The target is an SRPBCC domain-containing protein from the fungus Colletotrichum, and the sequence shown may be just one domain of it. The binder is a 66-residue minibinder. Nothing here has been made or tested, so every structure and binding effect is a prediction.

Target sequence: MVFSNSVSAEIEIKASPADVRSVFLDFQRYKDWSQGWTLTPMEAGKNPSDLKDGDQIQAKMKDMTFKPVIKENTSDALHWVGSLPGIFTGRHQFYFKPSDVNPGGTRFVQAEDFSGLFAFLMAPGWSFRDKTLAGWNEFNADLKKEVERRPL

Starting binder: DYEPSDEQMEKLKANAKVLKAYVKARGIDTGIDLDYFDNPENEKNREGFADKFIEFFLKTFTAVNQ

The two are predicted to dock like this:
Amino acid sequence: MVFSNSVSAEIEIKASPADVRSVFLDFQRYKDWSQGWTLTPMEAGKNPSDLKDGDQIQAKMKDMTFKPVIKENTSDALHWVGSLPGIFTGRHQFYFKPSDVNPGGTRFVQAEDFSGLFAFLMAPGWSFRDKTLAGWNEFNADLKKEVERRPL
Amino acid sequence: DYEPSDEQMEKLKANAKVLKAYVKARGIDTGIDLDYFDNPENEKNREGFADKFIEFFLKTFTAVNQ
């Protein structure tokens, strides 16, 4: 049986969606505030805000290093896709949504849709799902701290 | 604490065979001792067996996506 599973984590950040997105896209500064994340456009000199459908980045997220393909990069969202061809696909998603509870703030959402034979690893009750969520919650908290550290 | 259920162990064993076939068909060397998953003694440590499968999966994912 082929599974499809979705996992998400979110956090409230007291800064505008545009400001959160600006810090998120400043990949060169991740070494200063994130724990175990690096994101690098494969094209030398490429500004991350200019990444578009079909562009590739190198991503290191804790213990996982890979070269996903960008699928969407707008004021609202950044998506990418990574896969084991034929058996596992993940569409990774970041959203910069206006907050419904903190006026002027952001509801930052990190999510992924998994499909294929090995998507079962991301189902409830599997330790890899819990480890992945812990890493996303850590990243989200680090991003919040960095964005909110800045002067208004 | 984490211990795979009987059902989860059967799924790990079945999918280890699939992943072994996948890497063999593609000529991928993960450095993982693939006979690990065929040894019943290794199934006695369920958490360790699951961890080894995840290691195998992540190394395969990295190798394919380099």

The site is largely hydrophobic. The target presents F118, F120, L121 and F128 from helices, M64, F66, L84, I87 and F88 from strands, and F3, P85, G125 and W126 from loops. The binder meets it with its N-terminal loop, helix 1 (including positions 8 to 22) and helix 4 (including positions 53 to 65). The starting design is the initial running best.

Engineered into the running best, K11→L + N15→G tightens predicted binding. In helix 1, leucine keeps the lysine's contacts with target F120 and W126, though not F3. Glycine gives up the asparagine's packing on F118 and F120 and only grazes F118. Removing polar groups from an aromatic patch plausibly lowers the cost of burying it, but the credit cannot be divided. Both substitutions are carried forward.

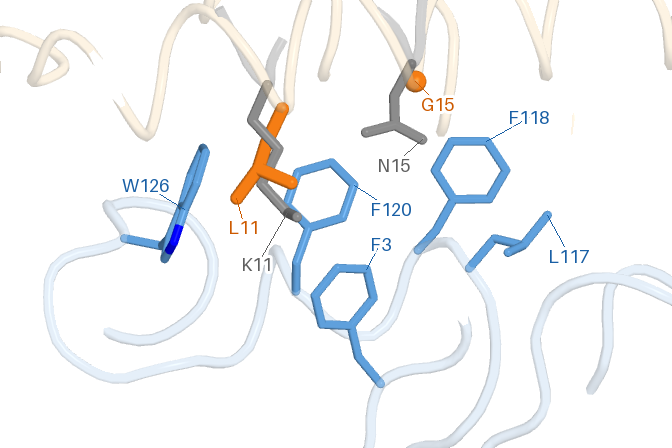
K11→L + N15→G near target F3, F118, F120 and W126, with old side chains gray, new ones orange and target residues blue. Each close-up shows one of several predicted models, with close polar atoms joined by dashes; the text follows the consensus of the predictions, so the two can differ.

For Y2→F + V64→R, the computed effect on binding is about nil. In the N-terminal loop, phenylalanine lies on target W126 and S127 as tyrosine did, suggesting that the hydroxyl is dispensable. Arginine in helix 4 keeps the valine's contact with target L84 and also reaches P85, with no evident benefit. Neither is kept.

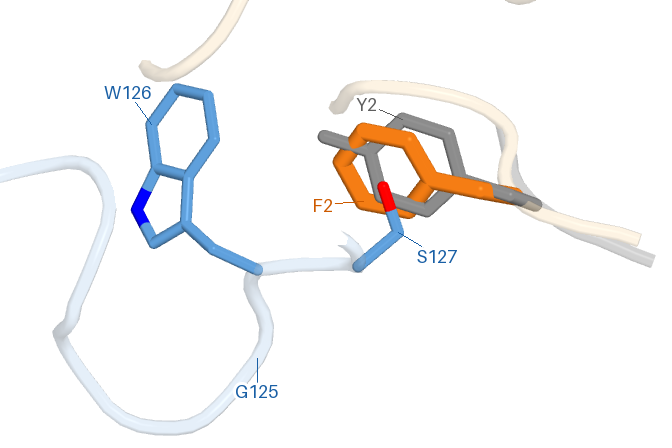
Y2→F beside target G125, W126 and S127.

The L11→A + N65→T variant is dropped, as it is predicted to bind worse. Alanine still touches target F120 and W126 but has much less surface to bury. At the end of helix 4, threonine stays on target F66, adds K67, and trades the asparagine's hydrogen bond to the S83 backbone for one to the K67 backbone. Either the smaller side chain or the moved bond could be responsible.

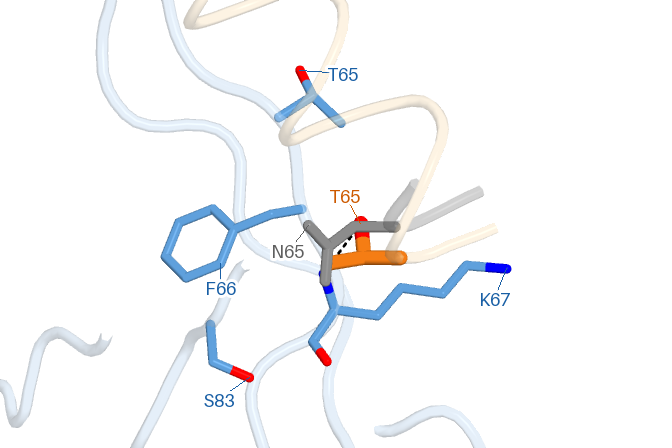
Binder N65→T with target T65, F66, K67 and S83.

Swap in G15→L + L19→W and the modelled binder ends up far weaker. Before, both helix 1 positions face target F118, the glycine only just reaching it. Afterward the complex cannot be placed reliably, so there are no new contacts to read. Two larger side chains a turn apart may simply leave no room for F118.

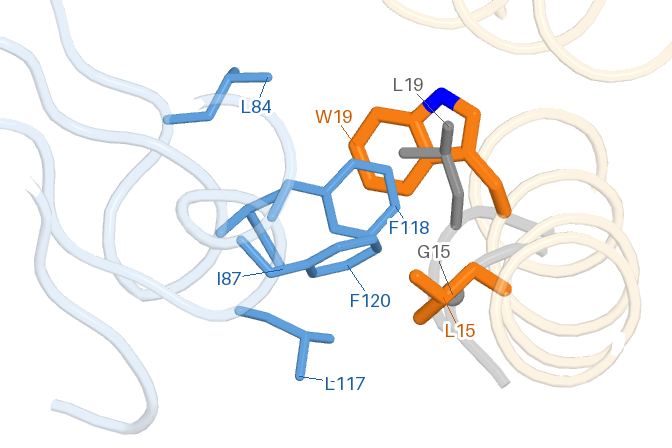
G15→L + L19→W shown with target I87, L117, F118 and F120.

It seems that T60→D + F61→L, placed in the running best, is unfavorable to predicted binding. The phenylalanine in helix 4 spans target M64, F66, S83, L84 and F88, whereas leucine reaches only S83 and L84. Aspartate, like threonine, merely brushes L84, but puts a charge beside it. Both poorer filling and that charge are plausible costs.

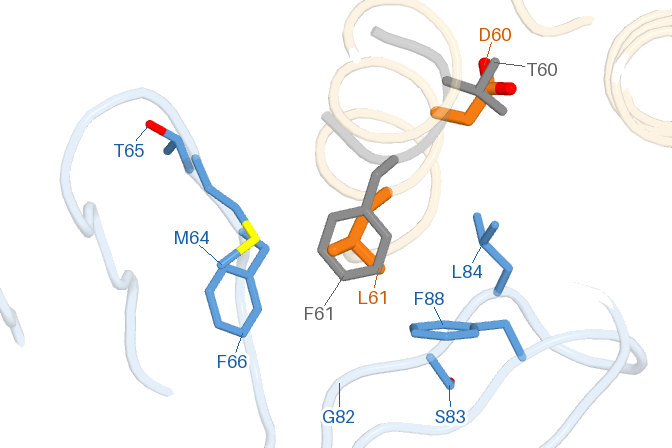
T60→D + F61→L among target M64, F66, S83, L84 and F88.

With Q8→N + L11→E, computed target engagement is reduced relative to the running best. Asparagine, one carbon shorter than glutamine, still touches target W126 but loses the hydrogen bond to the G125 backbone. Glutamate leaves W126 and sits against target M1 and F120. A carboxylate is probably a poor match for this nonpolar patch, though the lost bond may matter too.

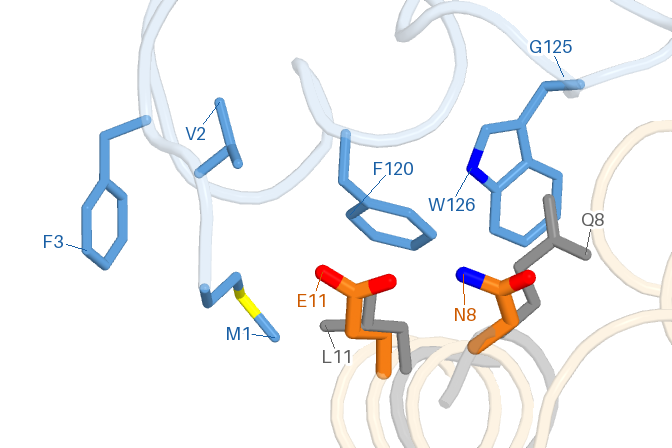
Q8→N + L11→E near target M1, F120, G125 and W126.

Introducing Y2→F + L11→I preserves predicted binding. Phenylalanine again matches tyrosine on target W126 and S127, and isoleucine matches leucine on F120 and W126. Position 11 appears to accept a different shape when size and hydrophobicity are conserved. The running best is unchanged.

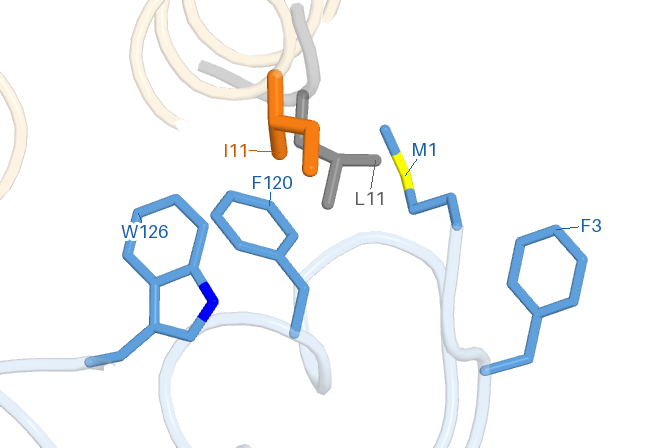
L11→I with target F3, F120 and W126.

For F53→I + L58→F, both in helix 4, the prediction is unfavorable. The ring at 53 covers target F118, F120 and L121, while isoleucine holds only F118. Phenylalanine at 58 adds target M64 to the leucine's contact with F128, but binder F57 loses L121 and binder F61 loses F88. Moving bulk along the helix seems to unsettle the central packing.

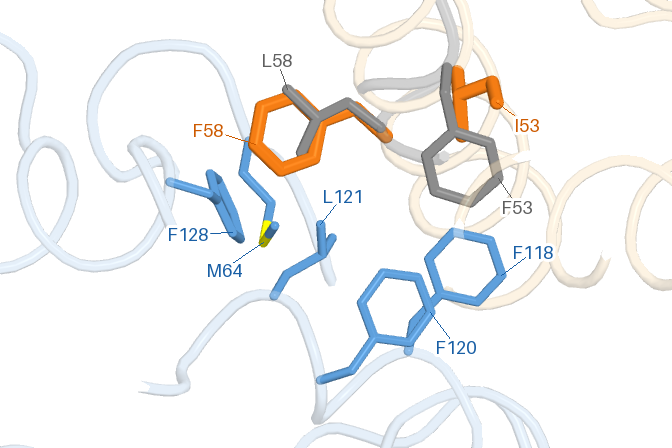
F53→I + L58→F against target M64, F118, F120, L121 and F128.

The Y2→F + E3→V variant is a keeper, predicted to bind better. Phenylalanine retains the contacts with target W126 and S127, and neither glutamate nor valine at loop position 3 touches the target steadily, so the contacts do not explain the gain. The earlier neutral pairs containing Y2→F hint at a role for E3→V, but neither substitution is tested alone. Both join the running best.

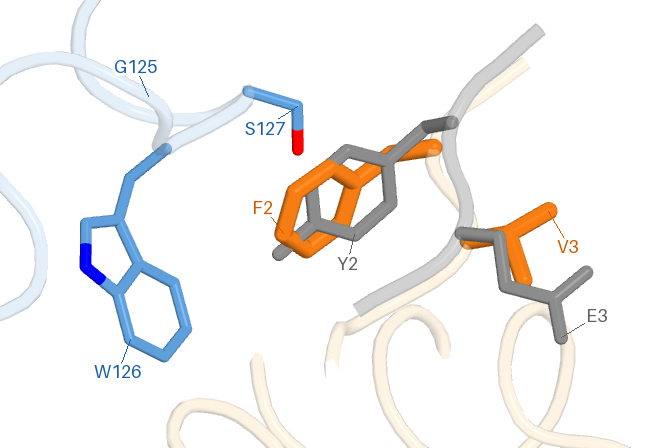
Y2→F + E3→V near target G125, W126 and S127.

Put in L19→E + I54→G and the result is a weaker binder in the model. Glutamate keeps the leucine's contact with target F118 but brings a charge to the ring. Glycine gives up the isoleucine's packing on target L121 and F128, only skimming the latter, and may also destabilize helix 4. A new salt bridge from binder D51 to target K131 does not make up the difference.

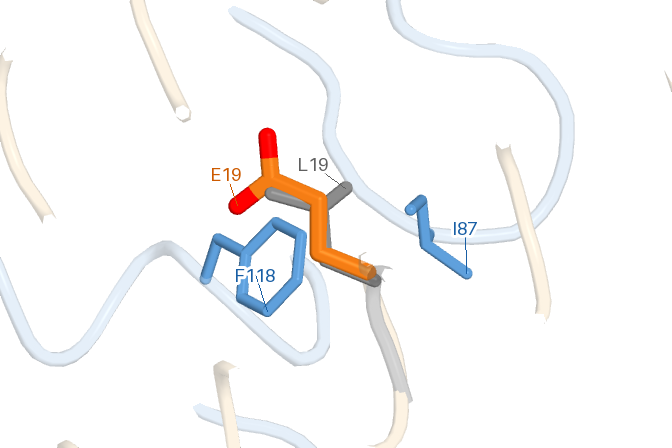
L19→E beside target I87 and F118.

Placed in the running best, Q8→V + L11→V appears strongly unfavorable to predicted binding. Valine at 8 touches target W126 but has no side-chain group to bond with the G125 backbone. In this running best L11 reaches target F3, F120 and W126, and valine retains only F120. Hydrophobicity alone seems insufficient here, and two β-branched residues may also weaken helix 1.

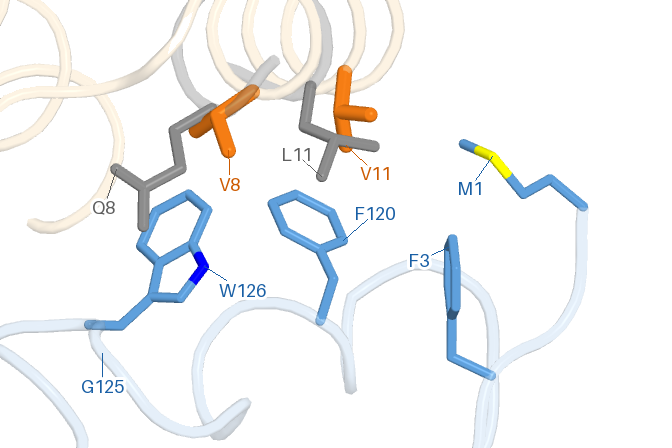
Q8→V + L11→V with target F3, F120, G125 and W126.

Under L19→V + T60→L, modelled engagement falls below that of the running best. Valine keeps target F118 and adds I87, and leucine at 60 rests on L84, which threonine hardly reaches. However, binder V18 loses F118, and binder Y22 loses both L84 and its hydrogen bond to the P85 backbone. The local gains may come at the price of a shifted helix 1.

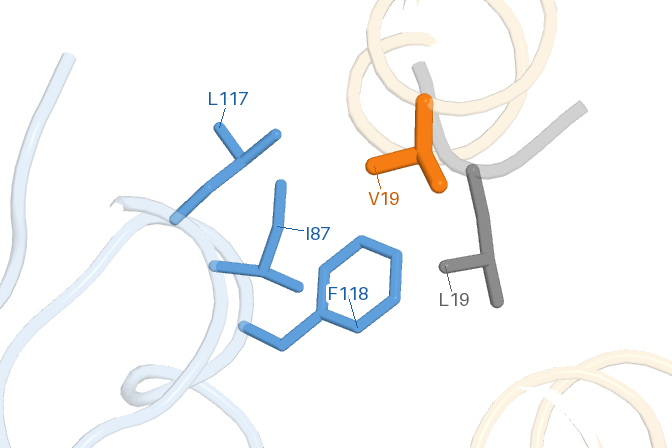
L19→V near target I87, L117 and F118.

Engineered into the running best, Y22→A + T60→Y leaves predicted binding about the same. Alanine abandons the tyrosine's packing on target L84 and I87 and its bond to the P85 backbone. Meanwhile the new tyrosine at 60 settles on L84. One reading is that a ring from helix 4 can stand in for a ring from helix 1. The pair is not kept.

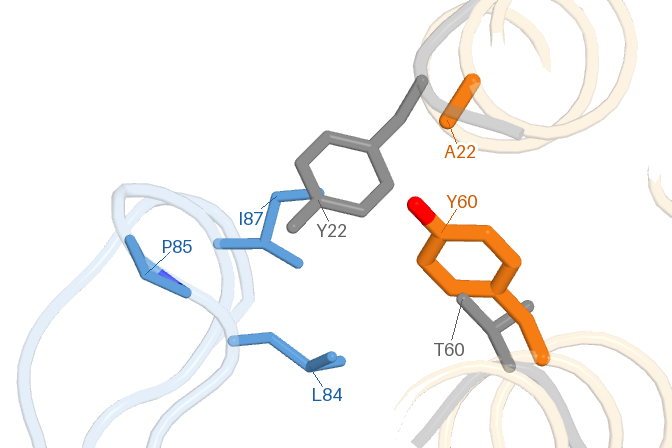
Y22→A + T60→Y around target L84, P85 and I87.

For L12→I + Y22→Q, the computed effect is unfavorable. Isoleucine touches target W126 just as leucine does. Glutamine keeps I87 but loses L84 and the P85 hydrogen bond, and binder F57 also comes off L84. With no new ring at 60, thinner cover over L84 is a possible cause, although a cost from branching at 12 cannot be excluded.

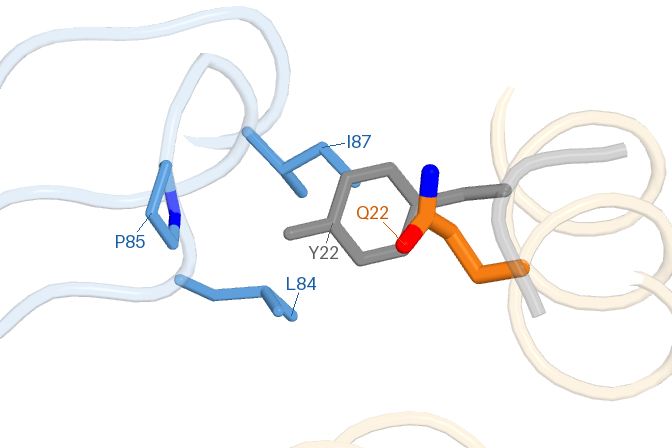
Y22→Q with target L84, P85 and I87.

The L12→E + F61→L variant is dropped, with weaker binding expected. Glutamate stays against target W126, replacing a nonpolar partner with a charged one. Leucine at 61 holds target M64, F66 and L84 this time but loses S83 and F88. Both variants carrying F61→L fare worse, consistent with a preference for the ring, though each also introduces an acid.

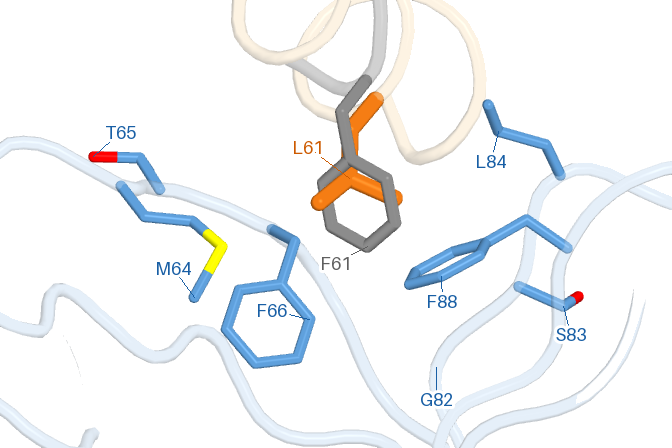
F61→L among target M64, F66, S83, L84 and F88.

Swap in Q8→R + L11→Q and the binder is predicted to be much weaker. Arginine preserves the hydrogen bond to the target G125 backbone and the packing on W126, and adds packing on G125. Glutamine at 11 keeps F120 and W126 but loses F3, while binder F53 loses F120. These modest changes hardly explain so large a drop, which may reflect the cost of burying polar and charged groups among aromatic rings.

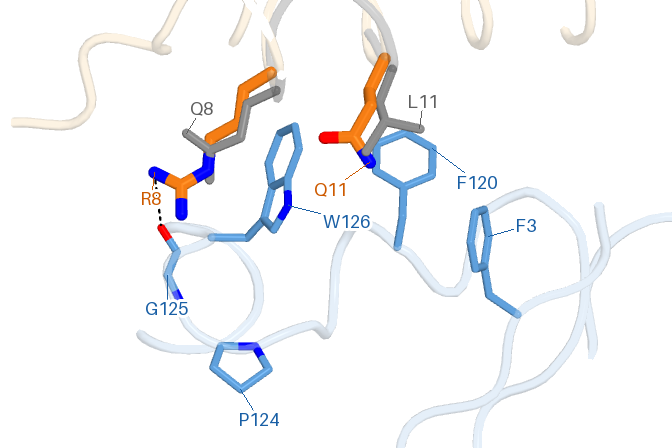
Q8→R + L11→Q near target F3, F120, G125 and W126.

It seems that Y22→L + F57→L is unfavorable to modelled binding. Leucine at 22 retains only target I87, losing L84 and the P85 bond. The phenylalanine at 57 bridges target L84, F88, F118, L121 and F128, whereas leucine reaches just F88 and F118. Both replacements are hydrophobic, so the likely problem is lost size and reach.

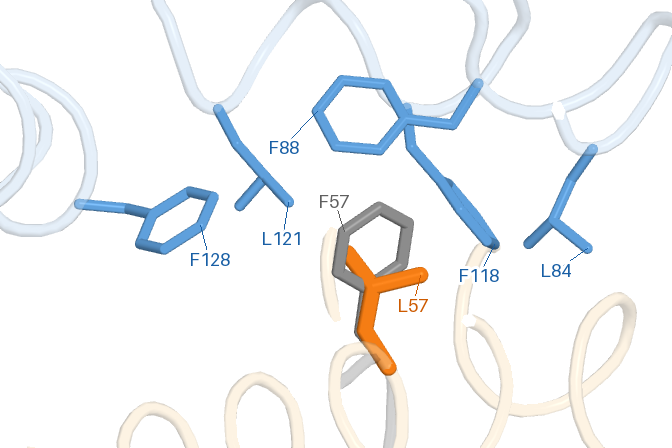
F57→L amid target L84, F88, F118, L121 and F128.

The best design overall carries Y2→F + E3→V + K11→L + N15→G. Its interface is modelled with confidence, and it is predicted to bind far better than the start.

Final binder: DFVPSDEQMELLKAGAKVLKAYVKARGIDTGIDLDYFDNPENEKNREGFADKFIEFFLKTFTAVNQ

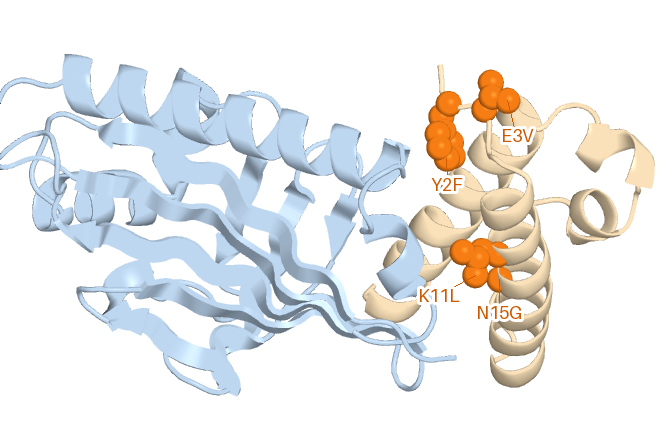
The final complex, with the target pale blue, the binder pale orange and side chains that differ from the start as orange spheres.

What the predictions favor against this target is a closely fitted hydrophobic face, with the caveat that every preference is inferred from paired substitutions. On binder helix 4, they favor phenylalanines at 53, 57 and 61, stretching from target F120 and L121 across F88 and L84 to F66, supported by aliphatic side chains at 54 and 58. On helix 1, they favor leucine or isoleucine at 11 against target F120 and W126, leucines at 12 and 19, and glycine at 15 beside target F118. Target L84 appears to suit a tyrosine, either from binder position 22 or, with alanine there, from 60.

The favored polar contacts go to the target backbone: binder Q8 to G125, Y22 to P85 and N65 to S83. In the binder's N-terminal loop, either aromatic residue tried at 2 covers target W126, and F2 with V3 is preferred for reasons the contacts do not reveal. The predictions argue against shrinking the helix 4 rings, enlarging 15 and 19 together, placing small or polar side chains at 11, and putting acids against the hydrophobic surface.